# Antibody mutations at the strand face of a Bacteriovorax nuclease domain

A lysine set among hydrophobic strand residues distinguished this site, offering a binder both a charged side chain and accessible backbone. The target was a Phage-Barnase-EndoU-ColicinE5/D-RelE like nuclease 3 domain-containing protein from an unclassified Bacteriovorax, and the binder was an antibody Fv.

Target sequence: MKPTSLSEIKISPANIGIALITKLEIDLVHVNYGLDCNTKKYKGKARSNFSEVEIANIFSSLEGLFLNPTGKKDEYLYFAYKIKYLKKFHLLAFCIHKNSINTAGIITLYKIKN

Starting Fv: VH: QVQLQESGPGLVKPSETLSLTCTVSGGSVSSSDYFWGWIRQPPGKGLEWIGSIYVGVITFYNPSLKSRVTISVDTSKNQFSLKMNSMTAADTAVYYCAREPVPTVDERRRDAAGLLDYWGQGTLVTVSS VL: QSALTQPPSVSGAPGQRVAISCTGSSANIGAGSSVHWYQQLPRTAPKLLIYGSDLRPSGVPDRFSGSQSGTSASLVITGLQPEDEADYFCQSYDFNNQYAVFGTGTKVTVL

Backbone model:
């Protein structure tokens, strides 16, 4: 059985300029295992071990920053940013639906190799 | 140093499909640090963004072109490509590939979203019967 | 697609100051999107000149500077030199179009 752990969590509000985010949608399996873009399968072992709380803390560190969308497709605004967390750069990608601007869907988070 | 080089036909007949390839050297096309984009410039005119790809995640297109444009990647050849259907004389232009860094959250609160830091030399595509 | 508006041309004598405006809207520059500037010498590809509205890449002289305010941005060239004769394009993301939009371009002529 493939693990699926889609959840919604409330966070301390994070104002990122174009939106005030109060809630995250997270799929922990997608975040911690990653999807292989060539095979479209999850890797056999976790690339990371982020908890929902850690992801929320990373996201809340964006409070007070003005973030431009890095793309738009259909009804979603997309954001892909490198962020420093615990002295290491991470890639954080998330999206916001135009009709639900207070919720960020976490697409990916992982530590960038040097 | 990363380098980008466009390749493809310089002449395309009306109604046919343009196919261009950008070869990346000095870096990896599959790097999560970058979007890879296509831009065009009709002779003597300004720049028009066509689209960009974040490999394995999503492709973004200029809304005015999206019905006839496809951007794809071949990671084994370290290349990304542009296909544009139904070419007309108005599509005659120099076509550039370019690299767009994923912006970094900066303490100065200025991000570099949309930045195109390296460009290919360009290839002229003429649409003529 | 909408474009950012630039004057078609500006000119100055060597040593003078020229400024190039880049006028957008509340959907791009006015929403806080950064503005990037490219220099295109004759028959060459554009080259990054200013990014993040006011930052210079390594190798760009400090006589080039940028700024952003309201719905507009500006590129200033001080100490104008003959090699600065080129086309200059601004660029920003547009919140409504979600892609890079370029300015209409400005030809700088050195007299």
């Amino acid at each position: 059985m493939k693990p699926t752990s889609l959840s919604e969590i409330k966070i301390s509000p994070a104002n990122i300029g174009i939106a005030l985010i109060t809630k995250l949608e997270i799929d922990l399996v997608h975040v911690n295992y990653g999807l292989d873009c060539n095979t479209k399968k999850y890797k056999g072992k976790a690339r990371s071990n982020f908890s929902e709380v850690e992801i929320a803390n990373i996201f809340s560190s964006l409070e007070g920053l003005f973030l431009n969308p890095t793309g738009k497709k259909d009804e979603y605004l997309y954001f892909a940013y490198k962020i420093k967390y615990l002295k290491k750069f991470h890639l954080l990608a998330f999206c916001i639906h135009k009709n639900s601007i207070n919720t960020a869907g976490i697409i990916t988070l992982y530590k960038i190799k040097n | 140093q990363v380098q980008l080089q466009e390749s493809g036909p310089g002449l395309v007949k009306p109604s046919e499909t343009l196919s261009l390839t950008c070869t990346v050297s000095g870096g990896s096309v599959s790097s999560s640090d970058y979007f890879w984009g296509w831009i065009r410039q009709p002779p003597g005119k300004g720049l028009e963004w066509i689209g960009s790809i974040y490999v394995g995640v999503i492709t973004f297109y200029n809304p005015s072109l999206k019905s006839r444009v496809t951007i794809s990647v071949d990671t084994s050849k370290n290349q990304f490509s542009l296909k544009m259907n139904s070419m007309t004389a108005a599509d005659t232009a120099v076509y550039y590939c370019a690299r767009e860094p994923v912006p970094t959250v900066d303490e100065r609160r200025r991000d570099a979203a949309g930045l195109l830091d390296y460009w290919g030399q360009g290839t002229l595509v003429t649409v003529s019967s | 697609q909408s474009a950012l508006t630039q004057p078609p041309s500006v000119s100055g004598a060597p040593g003078q100051r020229v400024a190039i405006s880049c006028t957008g809207s509340s959907a791009n520059i006015g929403a806080g999107s950064s503005v990037h500037w490219y220099q295109q010498l004759p028959r060459t590809a554009p080259k990054l000149l200013i990014y993040g509205s006011d930052l210079r890449p390594s190798g760009v002289p400090d006589r080039f500077s940028g700024s952003q305010s309201g719905t507009s941005a500006s590129l200033v060239i001080t100490g104008l030199q003959p090699e600065d004769e080129a086309d200059y394009f601004c660029q920003s993301y547009d919140f409504n179009n979600q892609y890079a939009v370029f300015g209409t371009g400005t030809k700088v002529t050195v007299l």

All structures, and all verdicts on whether a mutation improved, weakened or preserved binding, came from computation rather than measurement. Antibody residues are marked HC (heavy chain) or LC (light chain) and numbered sequentially along each chain; unmarked residues belong to the target. Each trial was built on and compared with the reference, the best design up to that point.

## The heavy-chain loops around Lys82

In trial 1, mutating HC valine 102 to glutamine was predicted to diminish binding sharply. The valine, in CDR-H3, had rested against Ala80, Tyr81 and Lys82. The variant could not be placed reliably on the target, perhaps because a longer, polar side chain fitted poorly so close to the strand.

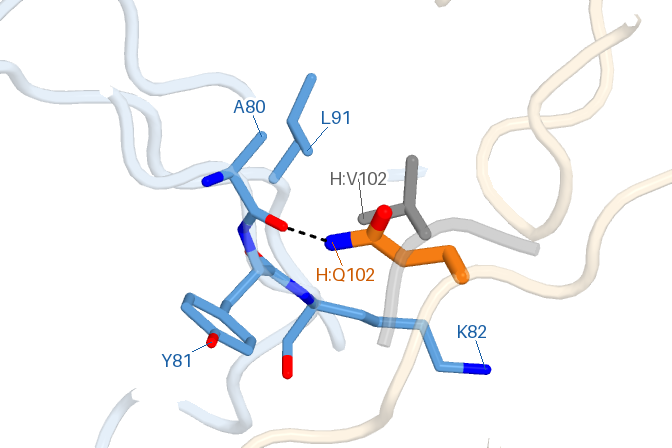
HC valine 102 (gray) to glutamine (orange), with target Ala80, Tyr81, Lys82 and Leu91 in blue. Dashes in these pictures mark polar contacts in a single prediction; a bond that most other predictions lack is treated as absent in the text.

Trial 2, HC proline 103 to glutamine, was expected to hurt. Proline had contacted Thr70 and Tyr81 while its backbone hydrogen-bonded to that of Lys82. No dependable model of the variant complex emerged, but the rigid ring may have shaped the loop for this pairing.

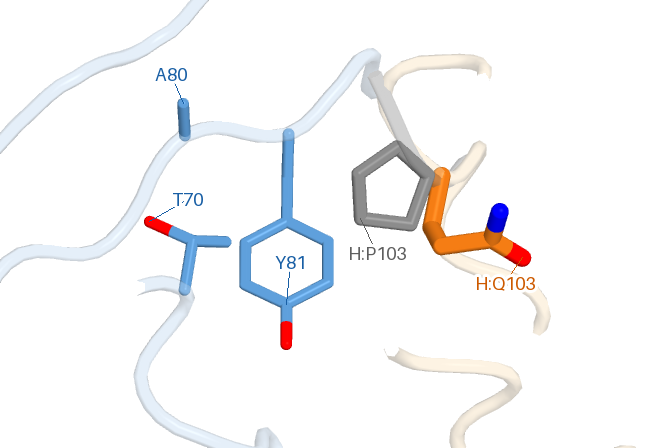
HC proline 103 to glutamine, beside target Thr70, Ala80 and Tyr81.

HC aspartate 33 to arginine, in trial 3, was predicted to be harmless and was not retained. The CDR-H1 aspartate had only grazed Lys82 and Ile112, whereas arginine lay against Leu91 and Ile112. Gains elsewhere, including HC Phe35 against Ala80, may have been offset by losses such as the LC Ser33 hydrogen bond to Asn68.

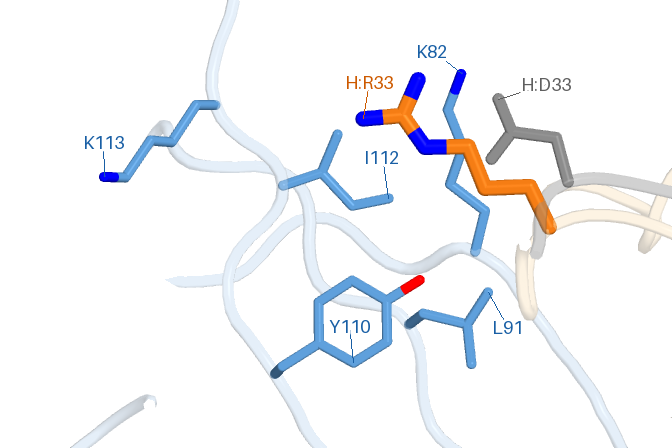
HC aspartate 33 to arginine, near target Lys82, Leu91 and Ile112.

Trial 4 changed HC valine 102 to aspartate and gave a far poorer predicted binder. Its position on the target was uncertain. Burying a charge where valine had covered Ala80 and Tyr81 would probably be costly.

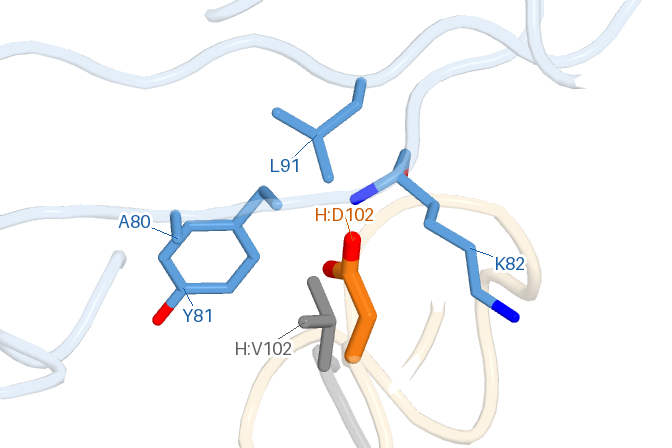
HC valine 102 to aspartate, superimposed on the reference pose, with target Ala80, Tyr81 and Lys82.

In trial 5, HC tyrosine 54 to methionine was predicted to preserve binding, leaving the reference unchanged. This CDR-H2 position largely lost its contact with Leu91, and HC Val102 left Ala80. A new salt bridge from HC Asp33 to Lys82 possibly compensated.

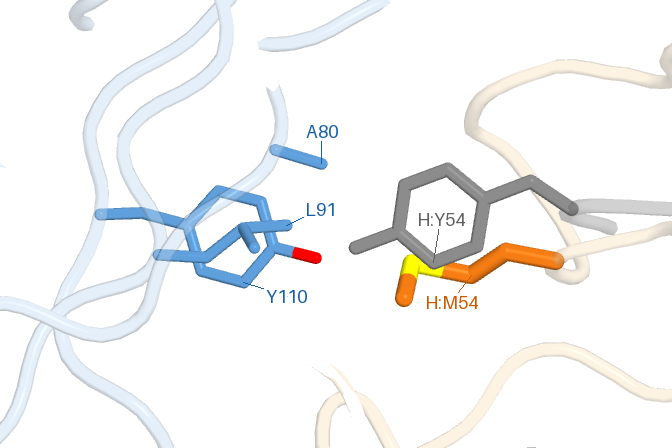
HC tyrosine 54 to methionine, near target Ala80, Leu91 and Tyr110.

Trial 6 combined HC phenylalanine 60 to tyrosine with HC valine 102 to phenylalanine and was predicted to destabilize the complex severely. HC Phe60 had lain against Gly71, Lys72 and Tyr78, but the variant had no trustworthy placement. Crowding at HC position 102 would fit the earlier results, although neither mutation was isolated.

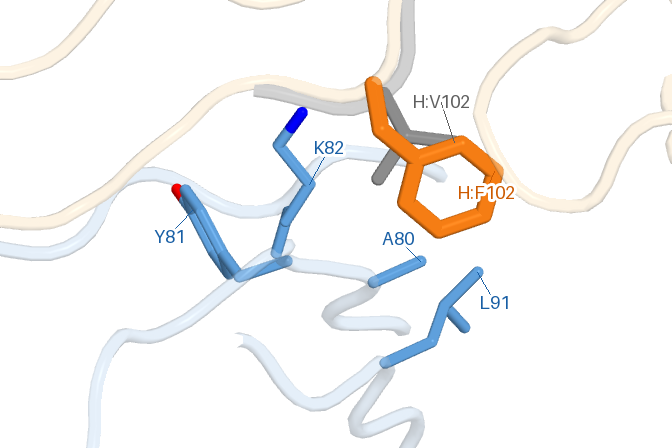
HC valine 102 to phenylalanine, beside target Ala80, Tyr81 and Lys82.

## The segment from Pro69 to Lys73

In trial 7, HC glutamate 100 to arginine was predicted to boost binding, and the variant became the reference. Glutamate had made no persistent contact, whereas arginine hydrogen-bonded to the Thr70 backbone. Its length and hydrogen-bond donors plausibly suited a carbonyl that glutamate could not engage. Salt bridges also appeared from HC Asp33 to Lys82 and from HC Lys66 to Asp74.

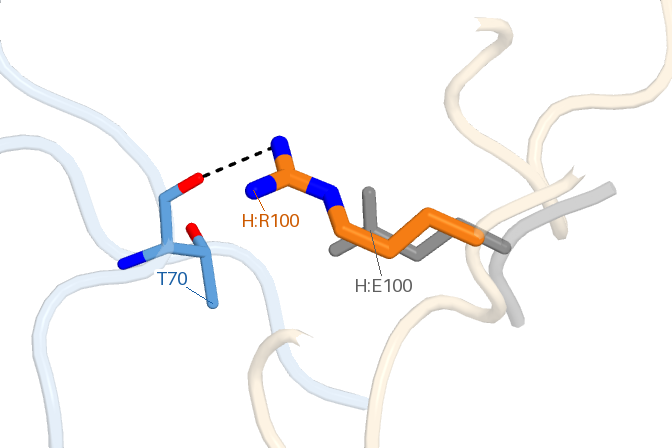
HC glutamate 100 to arginine, beside target Thr70.

LC glutamine 98 to tyrosine was expected neither to help nor to hurt in trial 8, so the reference stood. The CDR-L3 glutamine had merely brushed Lys72, and tyrosine found no lasting partner. The HC Lys66 bridge to Asp74 disappeared.

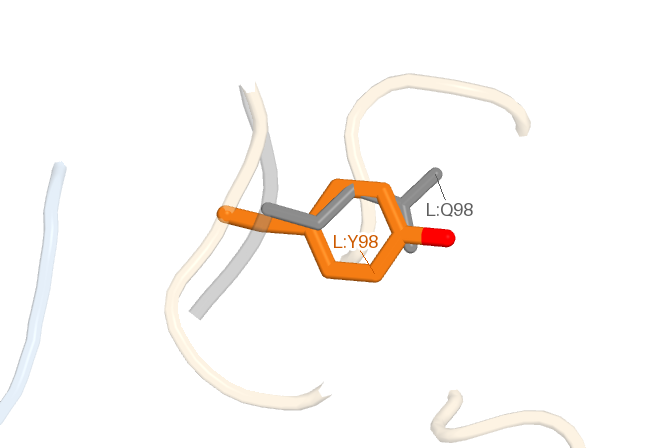
LC glutamine 98 to tyrosine, with no target residue close enough to draw.

Trial 9 paired HC proline 103 to alanine with LC tyrosine 99 to arginine and was predicted to be very harmful. The complex could not be modelled with confidence. Removing the proline from Thr70 and Tyr81 echoed trial 2, but LC Tyr99, despite lacking steady target contact, might also have mattered.

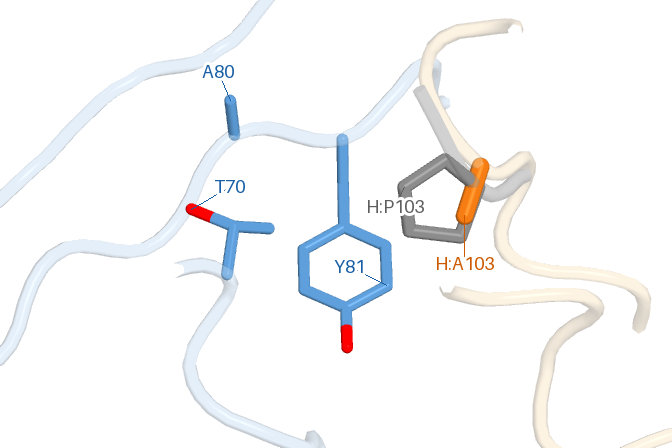
HC proline 103 to alanine, beside target Thr70, Ala80 and Tyr81.

HC threonine 59 to proline made a poorer predicted binder in trial 10. Proline met Lys73 more closely than threonine had, while neighbouring HC Ile58 lost that contact. Proline restricts the backbone and removes an amide hydrogen, which may have disturbed CDR-H2.

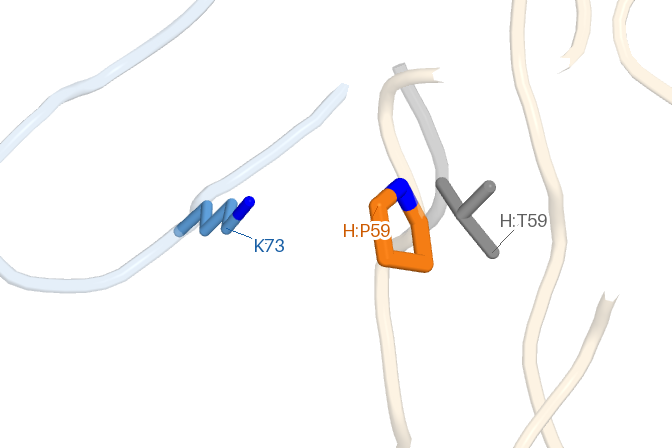
HC threonine 59 to proline, beside target Lys73.

Trial 11 combined HC aspartate 33 to glutamate with LC glutamine 98 to tyrosine; the pair was predicted to stabilize the complex and was carried forward. The longer glutamate kept the Lys82 salt bridge and also leaned against that lysine. The tyrosine now settled against Pro69, Gly71, Lys72 and Leu77. Since tyrosine alone had been neutral, glutamate appeared necessary for the gain, but whether it sufficed was untested.

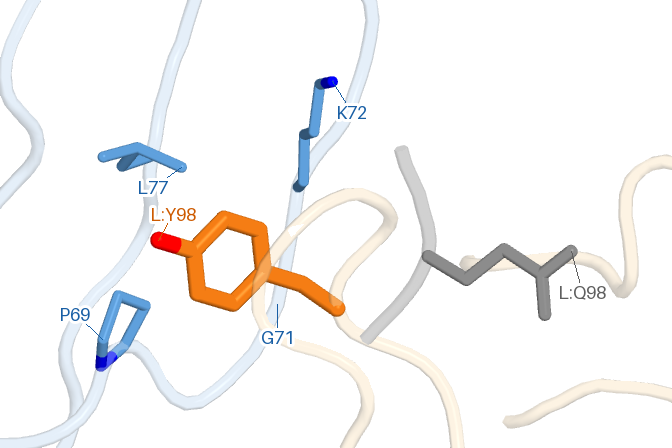
LC glutamine 98 to tyrosine, with target Pro69, Gly71, Lys72 and Leu77.

## The CDR-H3 tip and the CDR-H2 face

In trial 12, HC glutamate 107 to glycine was predicted to be harmless and was not kept. Both residues only skimmed Leu65, suggesting that this side chain contributed little.

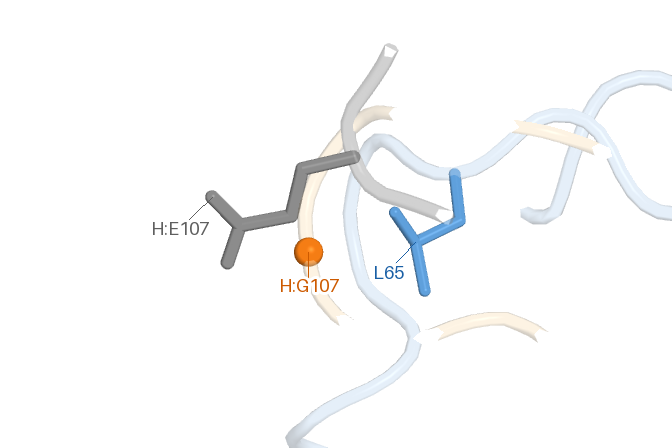
HC glutamate 107 to glycine, near target Leu65.

Trial 13, HC isoleucine 58 to phenylalanine, was predicted to diminish binding. Isoleucine had touched Lys73 and Tyr78, whereas the ring kept only Tyr78. A branched aliphatic side chain apparently fitted this space better.

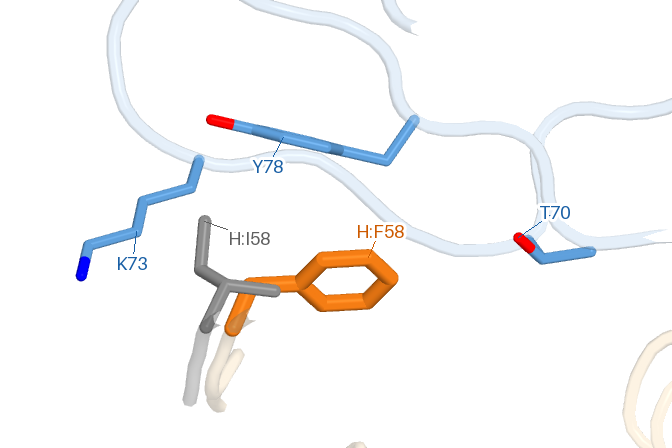
HC isoleucine 58 to phenylalanine, with target Thr70, Lys73 and Tyr78.

HC tyrosine 54 to phenylalanine gave a comparable predicted binder in trial 14 and was not adopted. The ring stayed on Ala80 and gained Leu91, while HC Ser32 lost Leu91 and HC Val57 lost Ile107. As with methionine, the hydroxyl seemed dispensable.

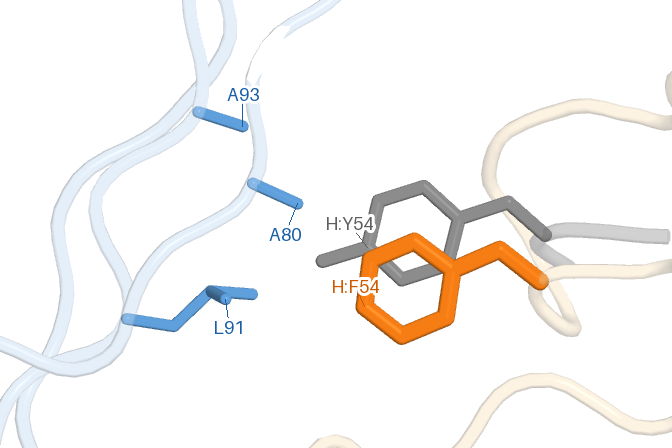
HC tyrosine 54 to phenylalanine, near target Ala80, Leu91 and Ala93.

## The flanks at Tyr110, Tyr78 and Asn68

Trial 15 joined HC serine 32 to tyrosine with LC phenylalanine 95 to tyrosine and was predicted to leave binding about level; neither was retained. HC Tyr32 added Thr108 to existing contacts with Leu91 and Tyr110, and LC Tyr95 added a hydrogen bond to Asn68. Losses elsewhere, including the HC Arg109 hydrogen bond to the Gly64 backbone, may have cancelled these gains.

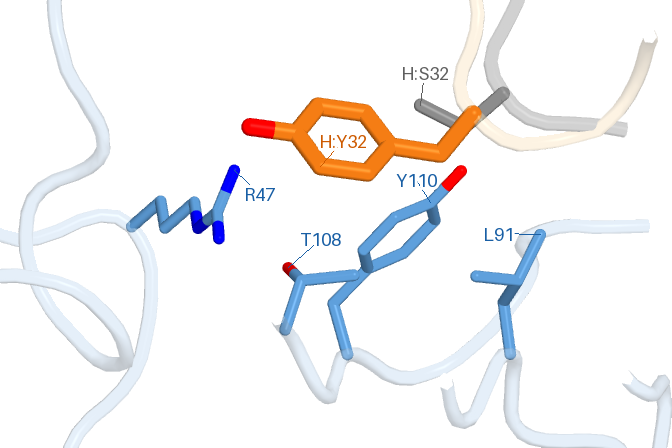
HC serine 32 to tyrosine, near target Leu91, Thr108 and Tyr110.

In trial 16, HC isoleucine 58 to proline was expected to hurt. Contacts with Lys73 and Tyr78 persisted and so did not explain the result. Together with trial 13, it suggested a preference for the shape of isoleucine.

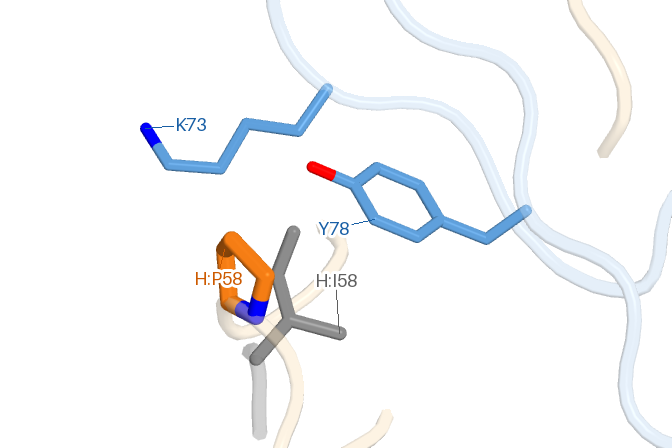
HC isoleucine 58 to proline, beside target Lys73 and Tyr78.

LC phenylalanine 95 to threonine, in trial 17, was predicted to be helpful and entered the reference. Threonine gave up most of the ring's contact with Asn68, but LC Tyr93 gained a hydrogen bond to the Pro69 backbone. The smaller side chain may have let CDR-L3 sit more favorably against this target loop.

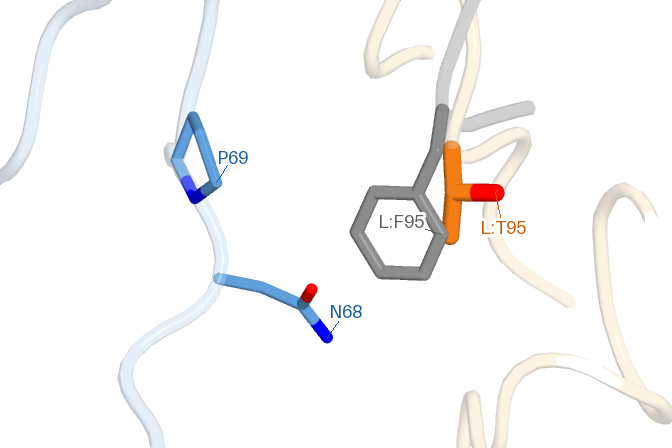
LC phenylalanine 95 to threonine, near target Asn68 and Pro69.

## The whole interface

The best design carried HC aspartate 33 to glutamate, HC glutamate 100 to arginine, LC phenylalanine 95 to threonine and LC glutamine 98 to tyrosine. It was a far better predicted binder than the starting Fv, with a confidently modelled interface.

Final Fv: VH: QVQLQESGPGLVKPSETLSLTCTVSGGSVSSSEYFWGWIRQPPGKGLEWIGSIYVGVITFYNPSLKSRVTISVDTSKNQFSLKMNSMTAADTAVYYCARRPVPTVDERRRDAAGLLDYWGQGTLVTVSS VL: QSALTQPPSVSGAPGQRVAISCTGSSANIGAGSSVHWYQQLPRTAPKLLIYGSDLRPSGVPDRFSGSQSGTSASLVITGLQPEDEADYFCQSYDTNNYYAVFGTGTKVTVL

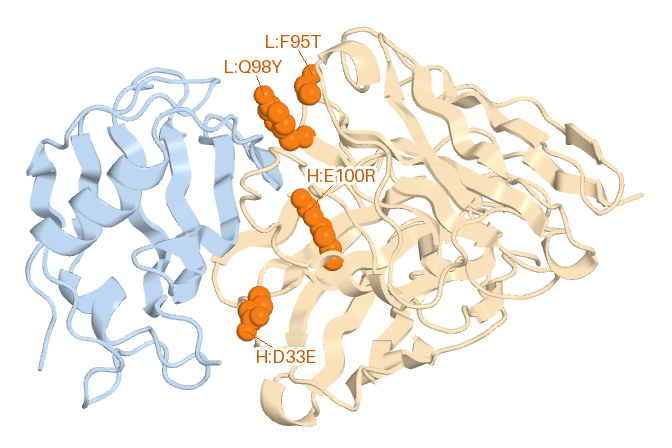
The final complex, with the target pale blue, the binder pale orange and the mutated side chains as orange spheres.

The predictions favored a CDR-H3 that paired with the Lys82 backbone through HC Pro103 and HC Val105, with a compact hydrophobic valine at HC position 102. Around this core they favored arginine at HC position 100 to reach the Thr70 backbone, and glutamate at HC position 33 facing Lys82 in combination with LC Tyr98 against Pro69 and Leu77. Branched HC Ile58 suited Lys73 and Tyr78, and small, polar threonine was preferred at LC position 95.

HC positions 54 and 107 tolerated the replacements tried. The predictions argued against polar, charged and probably bulky residues at HC position 102, removal of HC Pro103, proline at HC position 58 or 59, and phenylalanine at HC position 58.